# A nanobody at the helix and loops of HPr

How does a binder hold a surface where greasy and polar groups sit side by side? At this site, methionine, leucine and phenylalanine lie among amides, exposed backbone and an aspartate. Covering the hydrocarbon is favorable, but any polar group buried with it needs a partner to replace the water it loses.

The target was an HPr family phosphocarrier protein from Eubacteriales: MLEKRYLISASGNAQPPPISALMQAANLFGCNIYIAAGSFHFDVKNYDELQRGLQPVRRVLVLCFDGADEEAAELRFHNLFGGFLKTA

The starting binder was a 118-residue nanobody: QVQLVETGGGLVQAGGSLRLSCATSGFTLSESAQGWYRQAPGKERELVASIFTEGITKYADSVKGRFTISRDNAKNTISLEMNSLKPDDTAVYYCNIRDYDYGGPKNWGQGTQVTVSS

This is the structural model for those sequences.
Amino acid sequence: MLEKRYLISASGNAQPPPISALMQAANLFGCNIYIAAGSFHFDVKNYDELQRGLQPVRRVLVLCFDGADEEAAELRFHNLFGGFLKTA
Amino acid sequence: QVQLVETGGGLVQAGGSLRLSCATSGFTLSESAQGWYRQAPGKERELVASIFTEGITKYADSVKGRFTISRDNAKNTISLEMNSLKPDDTAVYYCNIRDYDYGGPKNWGQGTQVTVSS
């Protein structure tokens, strides 16, 4: 299981990747992919769960990747977040 | 444009085997996830087997241990080997991409009929 933390601006101006991009990337892989927030887990492959997991304003988004292809999935998400969270 | 063409269906006795083939074009097979689906009369279409970009496979409980999905990236082909067939496996079988941007799979071919007699 891989746990990765993604910094989002404390000002609330940061834009995580859109739901469609997150779900498209997640559906390439067989591993479990979820947002971890305290005791709550939000499945990135389930639209309603993902929408709920992204609604609170956060400085840090925590994603977990759990399964045989977890390393490839994390690499894809790392690049995805880099394309959307890069700022000047 | 994305195209998927299913072949290999037919009539087989219970306990028999079939191998379905899916010829693909218009996309890079190794850069997407694919699945085999089936639809029996009066039922909704269901996913029975998946193959992901890294080659990991998953199966519905009803076919686990009997069906095997495989992919040949050089030939642009996805296959479903079906063993120990049961009458309940009777359905039209379809292959498709597991792409969310299409709101779920939307580019369905004609499918291939599998009929399993008792």

Every complex here was modelled, and every binding outcome is a prediction drawn from those models. Residues are numbered sequentially along each chain, without an antibody numbering scheme.

## The aromatic contacts and their neighbors

Round one made Phe52→Ser + Tyr100→Phe in the binder. Phe52, in the CDR2 loop, lay against the target's Leu28, Phe29 and Gly30, where a helix runs into a loop. Tyr100, in CDR3, rested on the target's Met23. The predicted call was a large reduction in binding, and no reliable pose emerged. Losing either the ring at 52 or the hydroxyl at 100 could have been responsible.

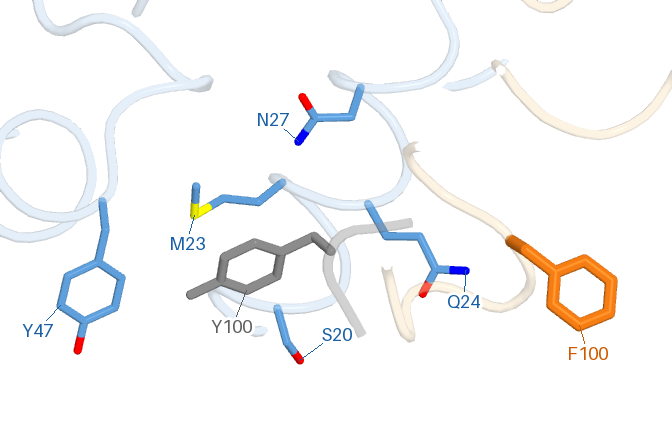
Tyr100→Phe is overlaid on the earlier pose near target Met23, Gln24 and Asn27, with the old side chain gray, the new one orange and the target blue. Only one of the repeated predictions is pictured each time, with dashes for its possible hydrogen bonds; the description keeps to bonds found in a majority of the models.

Round two returned to the starting design with Phe52→Arg + Asp101→Tyr, changing that same ring and a CDR3 aspartate that only grazed the target's Gln24. Predicted binding went far down, again without a trustworthy pose. Arginine would have brought a charge onto a largely nonpolar patch, a plausible cost.

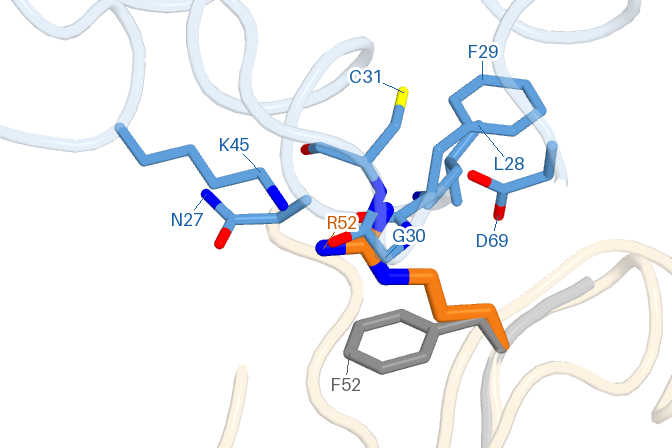
Phe52→Arg is overlaid near target Leu28, Phe29 and Gly30.

Round three tried Lys58→Leu + Asp101→Thr. The binder's Lys58, in CDR2, lay against the target's Gly30 and hydrogen-bonded to its backbone, while Asp101 was at the fringe. Engagement with the target was expected to be severely impaired. The model could not place this variant with confidence, but leucine has no way to donate the lysine's hydrogen bond.

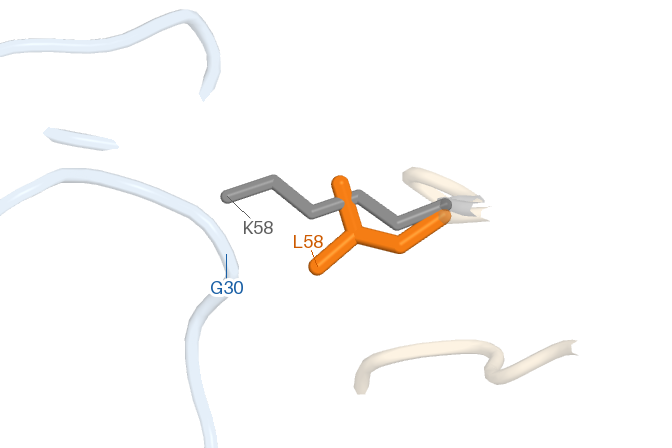
Lys58→Leu is overlaid beside target Gly30.

Round four stayed within CDR3, with Asp99→Glu + Tyr100→Asn. Asp99 brushed the target's Gln24, and Tyr100 covered its Met23. Relative to the running best, modelled binding deteriorated greatly, and the pose became uncertain. A small amide probably offered methionine much less than an aromatic face had.

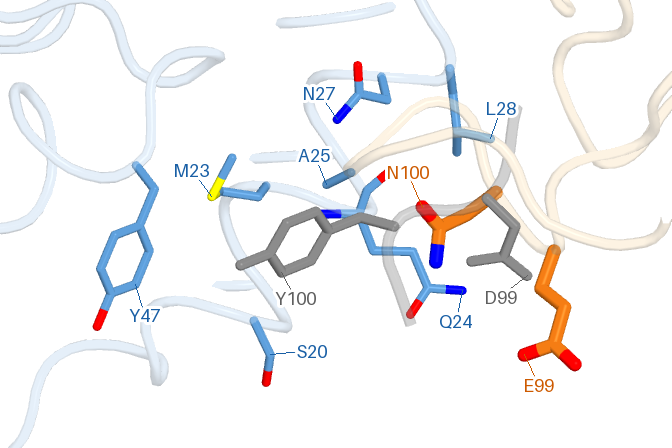
Tyr100→Asn and Asp99→Glu are overlaid near target Met23, Gln24 and Asn27.

Round five paired Glu31→Asp + Ile56→Lys. Glu31, in CDR1, just reached the target's Leu28, and Ile56, in CDR2, sat against its Ala68 and Asp69. The variant lost heavily on computed affinity. A lysine near an aspartate might suggest a salt bridge, but no dependable pose supported one. Perhaps position 56 preferred a branched hydrocarbon.

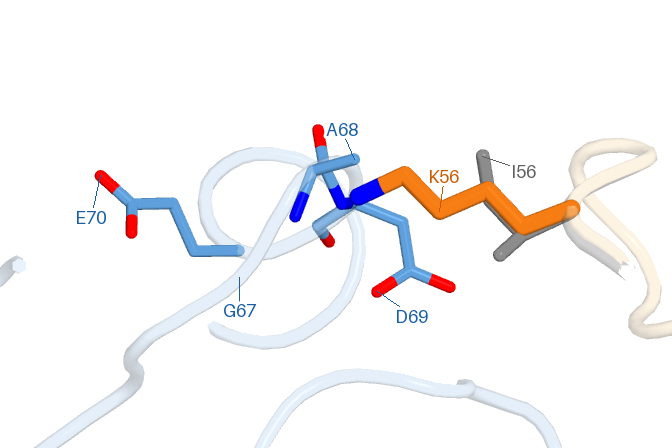
Ile56→Lys is overlaid near target Ala68 and Asp69.

Round six exchanged rings with Phe52→His + Tyr100→Trp, over the target's Leu28 to Gly30 stretch and its Met23, respectively. The prediction was for much weaker binding, with no settled arrangement. Histidine is more polar than phenylalanine and tryptophan bulkier than tyrosine, so aromatic character alone seemed insufficient at one or both positions.

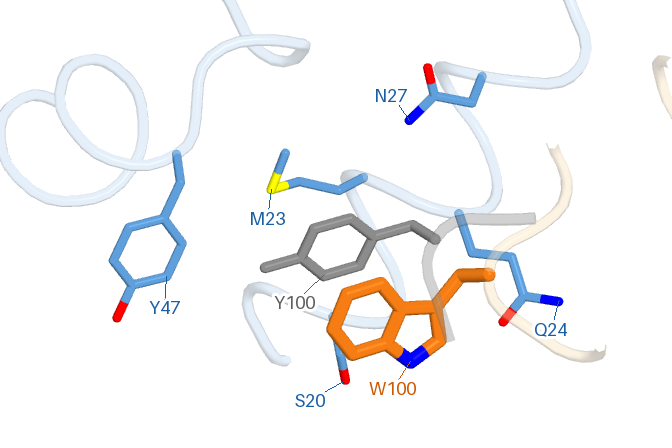
Tyr100→Trp is overlaid near target Met23, Gln24 and Asn27.

Round seven made Ala33→Glu + Phe52→Tyr. Ala33, in CDR1, shared the target's Leu28 with Phe52. Computed binding dropped steeply, and the docking was unreliable. Both substitutions put polar groups near a leucine, which may have cost water contacts without supplying new partners.

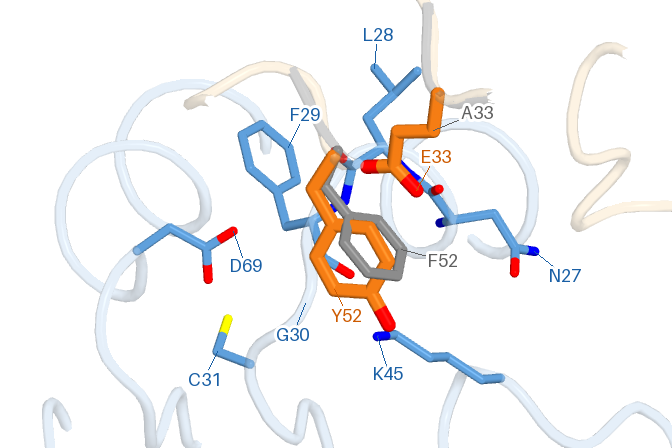
Phe52→Tyr and Ala33→Glu are overlaid near target Leu28, Phe29 and Gly30.

Round eight combined Phe52→Leu + Asp99→Glu, replacing the ring on the target's helix end and the acid that skimmed its Gln24. The binder was predicted to engage far less well, and it had no convincing pose. Leucine is still greasy, so a flat shape may have mattered, although Asp99→Glu had also been part of the loss in round four.

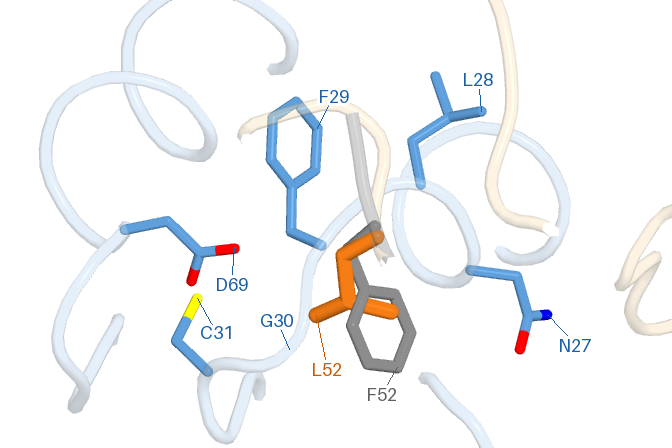
Phe52→Leu is overlaid near target Leu28, Phe29 and Gly30.

## CDR2 along the target's loops

Round nine made Thr53→Gln + Ile56→Val. The binder's Thr53 touched the target's Leu28 and hydrogen-bonded to its backbone through both main chain and side chain. Ile56 contacted the target's Ala68 and Asp69. Relative to the running best, predicted binding improved, and both substitutions were carried forward.

Gln53 kept the main-chain bond and the contact with Leu28 but gave up the side-chain bond. Val56 touched only Asp69. These contacts do not explain the gain, and neither substitution can claim it alone, though the threonine's extra bond was apparently dispensable here.

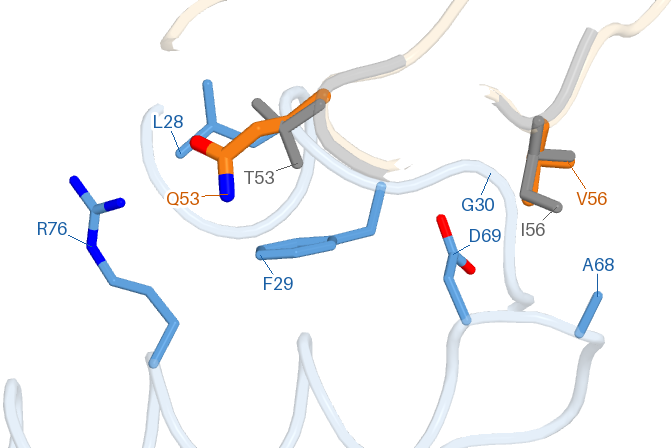
Thr53→Gln and Ile56→Val are shown with target Leu28, Phe29, Ala68 and Asp69.

Round ten applied Glu54→Leu + Lys58→Leu to the new running best. Glu54 lay across the target's Phe29, Asp69 and Ala72, and Lys58 still bonded to its Gly30. The variant lost badly on modelled affinity. The pose shifted, leaving Leu54 scarcely in reach of Asp69 and Ala72, and Leu58 only grazing Gly30. Long, flexible side chains with polar tips seemed to suit this exposed edge better than leucines.

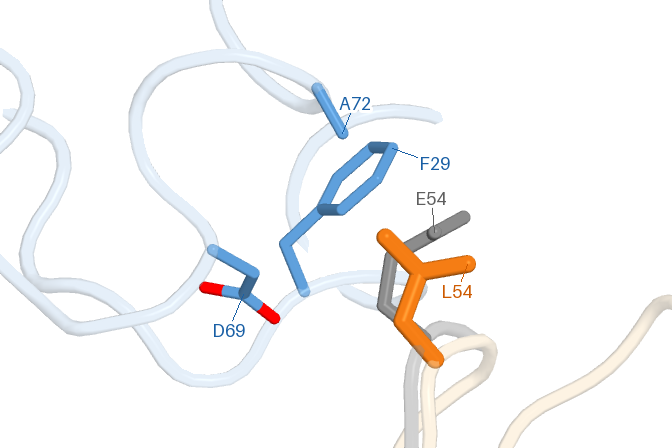
Glu54→Leu is shown with target Phe29, Asp69 and Ala72.

Round eleven tried Phe52→Leu + Asp101→Thr. Phe52 still covered the target's Leu28 to Gly30, and Asp101 now brushed its Met23. The predicted call was a sharp fall in binding, with no credible pose. Leucine at 52 had now fared poorly with different partners, which cast suspicion on it, though those partners had no better history.

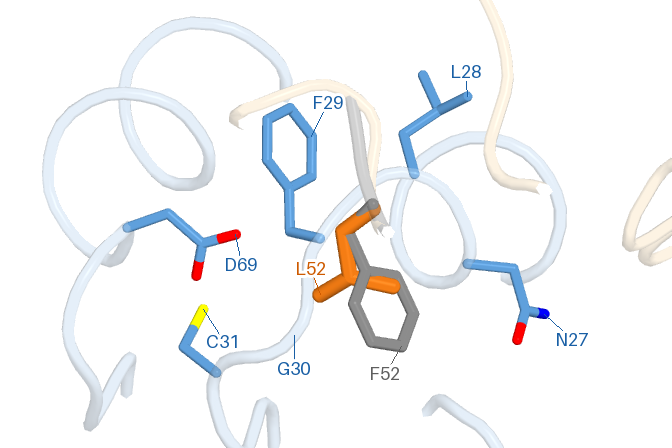
Phe52→Leu is overlaid near target Leu28, Phe29, Gly30 and Asp69.

Round twelve made Phe52→Ile + Arg98→Asn, altering the same ring and a CDR3 arginine in marginal contact with the target's Asn27. Expected binding went far down, and the model found no firm placement. Isoleucine, like leucine, probably could not reproduce the broad face of phenylalanine.

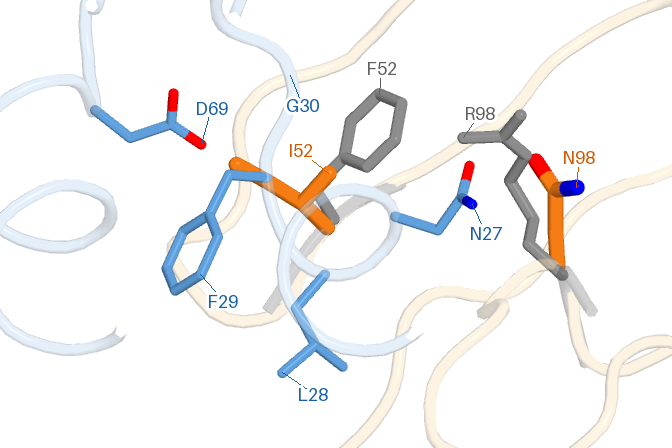
Phe52→Ile and Arg98→Asn are overlaid near target Asn27, Leu28 and Phe29.

Round thirteen was Gln53→Thr + Lys58→Met. Gln53 held the main-chain bond to the target's Leu28, and Lys58 bonded to its Gly30. Modelled engagement was severely impaired, and the pose could not be trusted. Threonine had supported a pose in the starting design, so the loss of the lysine's amino group was a likely contributor.

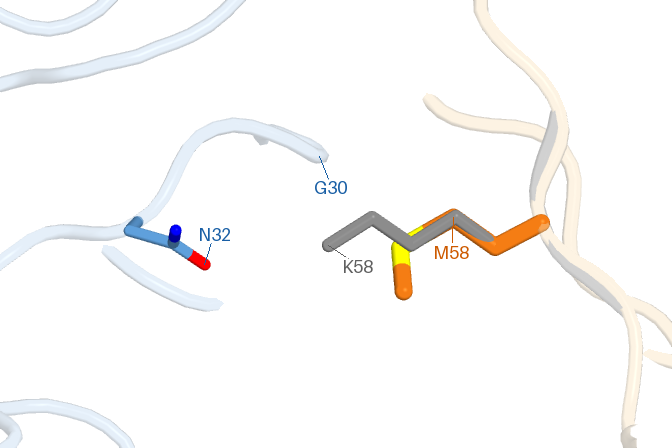
Lys58→Met is overlaid near target Gly30 and Asn32.

Round fourteen combined Glu54→Thr + Lys58→Met, at the residues spanning the target's Phe29, Asp69 and Ala72 and bonding to its Gly30. Relative to the running best, predicted binding deteriorated, though less drastically than in the previous round.

Thr54 kept Phe29 and Asp69, added a hydrogen bond to Asp69, and lost Ala72. Met58 still lay on Gly30, without the hydrogen bond. Methionine could evidently imitate the lysine's chain but not its tip, and the new bond at 54 apparently did not cover the losses.

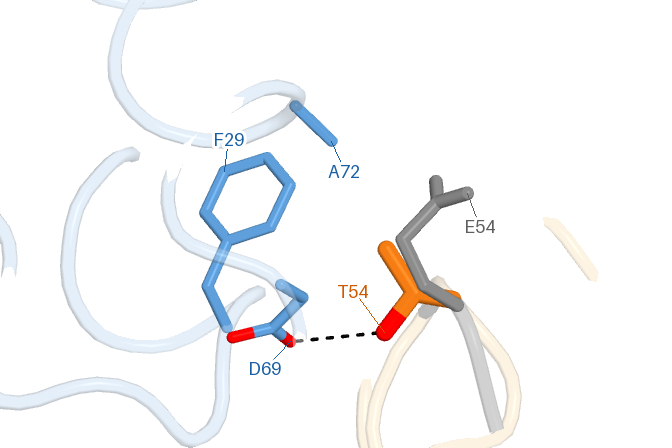
Glu54→Thr is shown with target Phe29, Asp69 and Ala72.

## The helix face and its end

Round fifteen shortened side chains with Glu54→Asp + Tyr100→Ala. Glu54 reached the target's Phe29, Asp69 and Ala72. Tyr100 lay on its Met23 and, in this design, made a main-chain hydrogen bond to its Asn27. The variant lost by a wide margin on computed affinity and had no secure pose. Alanine would have uncovered Met23, and aspartate would have kept the charge at 54 with less reach.

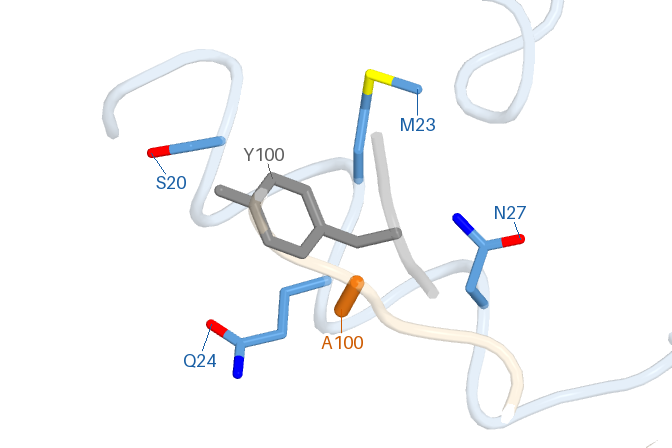
Tyr100→Ala is overlaid near target Met23, Gln24 and Asn27.

Round sixteen made Asp101→Glu + Tyr102→Arg in CDR3. Asp101 hardly reached the target's Met23, while Tyr102 rested against its Tyr47. The predicted call was enhanced binding, and this pair joined the running best.

Glu101 now lay against the target's Ser20, whereas Arg102 made no lasting target contact. Elsewhere, the binder's Gln53 gained contact with Phe29, and Tyr100 lay along Met23, Gln24 and Asn27. The longer acid may have reached the helix more easily, or releasing Tyr47 may have let the loop settle. The round could not separate these explanations.

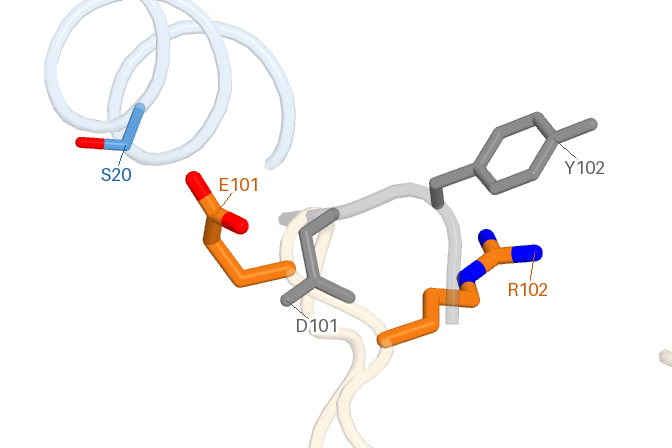
Asp101→Glu and Tyr102→Arg are shown near target Ser20, with the old binder laid onto the new pose.

Round seventeen tried Phe52→Trp + Tyr100→Phe on that design. Phe52 remained on the target's Leu28 to Gly30, and Tyr100 on its Met23, Gln24 and Asn27. Predicted binding went down sharply, with no reliable pose. Tryptophan may have been too large, or the tyrosine's hydroxyl may have suited the polar surroundings.

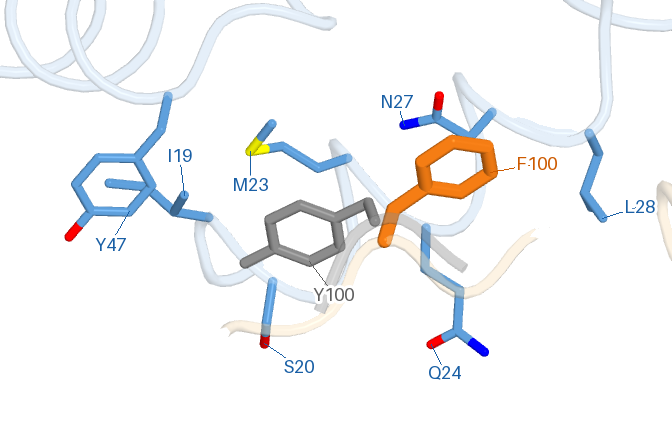
Tyr100→Phe is overlaid near target Met23, Gln24 and Asn27.

Round eighteen made Phe52→Gly + Tyr100→Asn, removing the rings from those same patches. Engagement was expected to be greatly impaired, and the binder could not be placed with any certainty. Much of the nonpolar cover for the target's Leu28 and Met23 would presumably have gone.

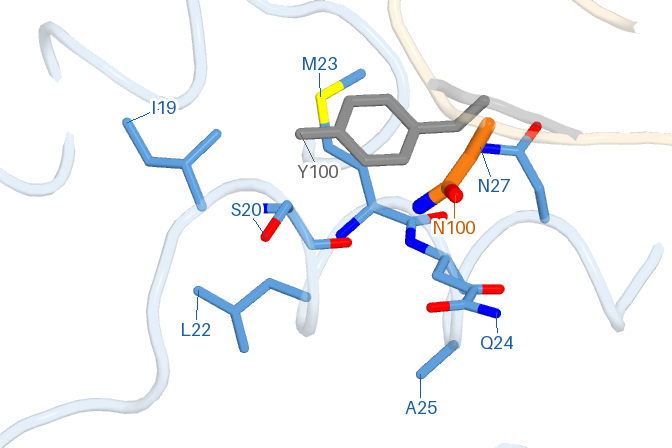
Tyr100→Asn is overlaid near target Ser20, Met23 and Gln24.

Round nineteen put branched side chains at the same sites with Phe52→Thr + Tyr100→Val. Relative to the running best, computed binding deteriorated severely, again without a dependable pose. Both replacements were probably too short to span the surfaces that the rings had covered.

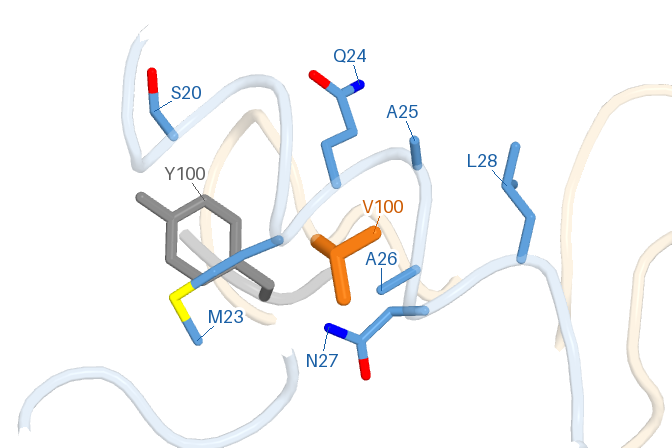
Tyr100→Val is overlaid near target Met23, Gln24 and Asn27.

## The whole interface

The best design overall came from round sixteen and carried Thr53→Gln + Ile56→Val + Asp101→Glu + Tyr102→Arg. Its interface was modelled with confidence, and its predicted binding was far better than that of the start.

Its sequence was: QVQLVETGGGLVQAGGSLRLSCATSGFTLSESAQGWYRQAPGKERELVASIFQEGVTKYADSVKGRFTISRDNAKNTISLEMNSLKPDDTAVYYCNIRDYERGGPKNWGQGTQVTVSS

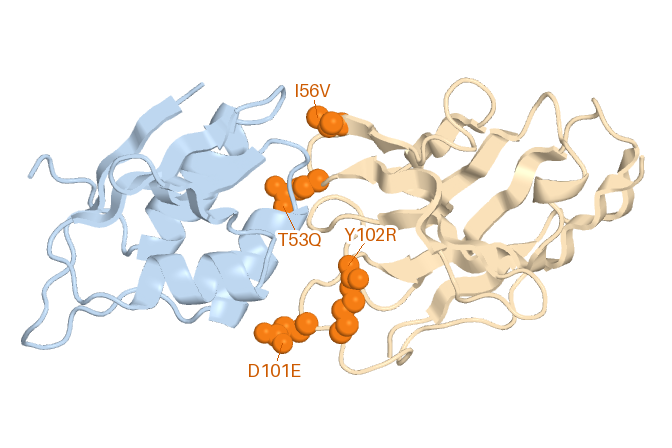
The final complex shows the target in pale blue and the binder in pale orange, with side chains that differ from the start as orange spheres.

What did this target want? The predictions favored a binder gripping the target's Leu28, Phe29 and Gly30, with small Ala33 beside Leu28, flat and nonpolar Phe52 across the stretch, and Gln53 bonding to Leu28 through its main chain. They favored Lys58 as a hydrogen-bond donor to the Gly30 backbone, long Glu54 across Phe29, Asp69 and Ala72, and compact Val56 beside Asp69. On the helix, they favored Tyr100 along Met23, Gln24 and Asn27, and Glu101 reaching Ser20, with no need for position 102 to touch the target.

They argued against replacing Phe52 or Tyr100, even with other rings, against putting hydrophobic residues in place of Lys58, against shortening Glu54 or making it greasy, and against charge at 33 or 56. Because every substitution came with a partner, those warnings are strongest for positions 52, 58 and 100, where the predicted losses recurred most often.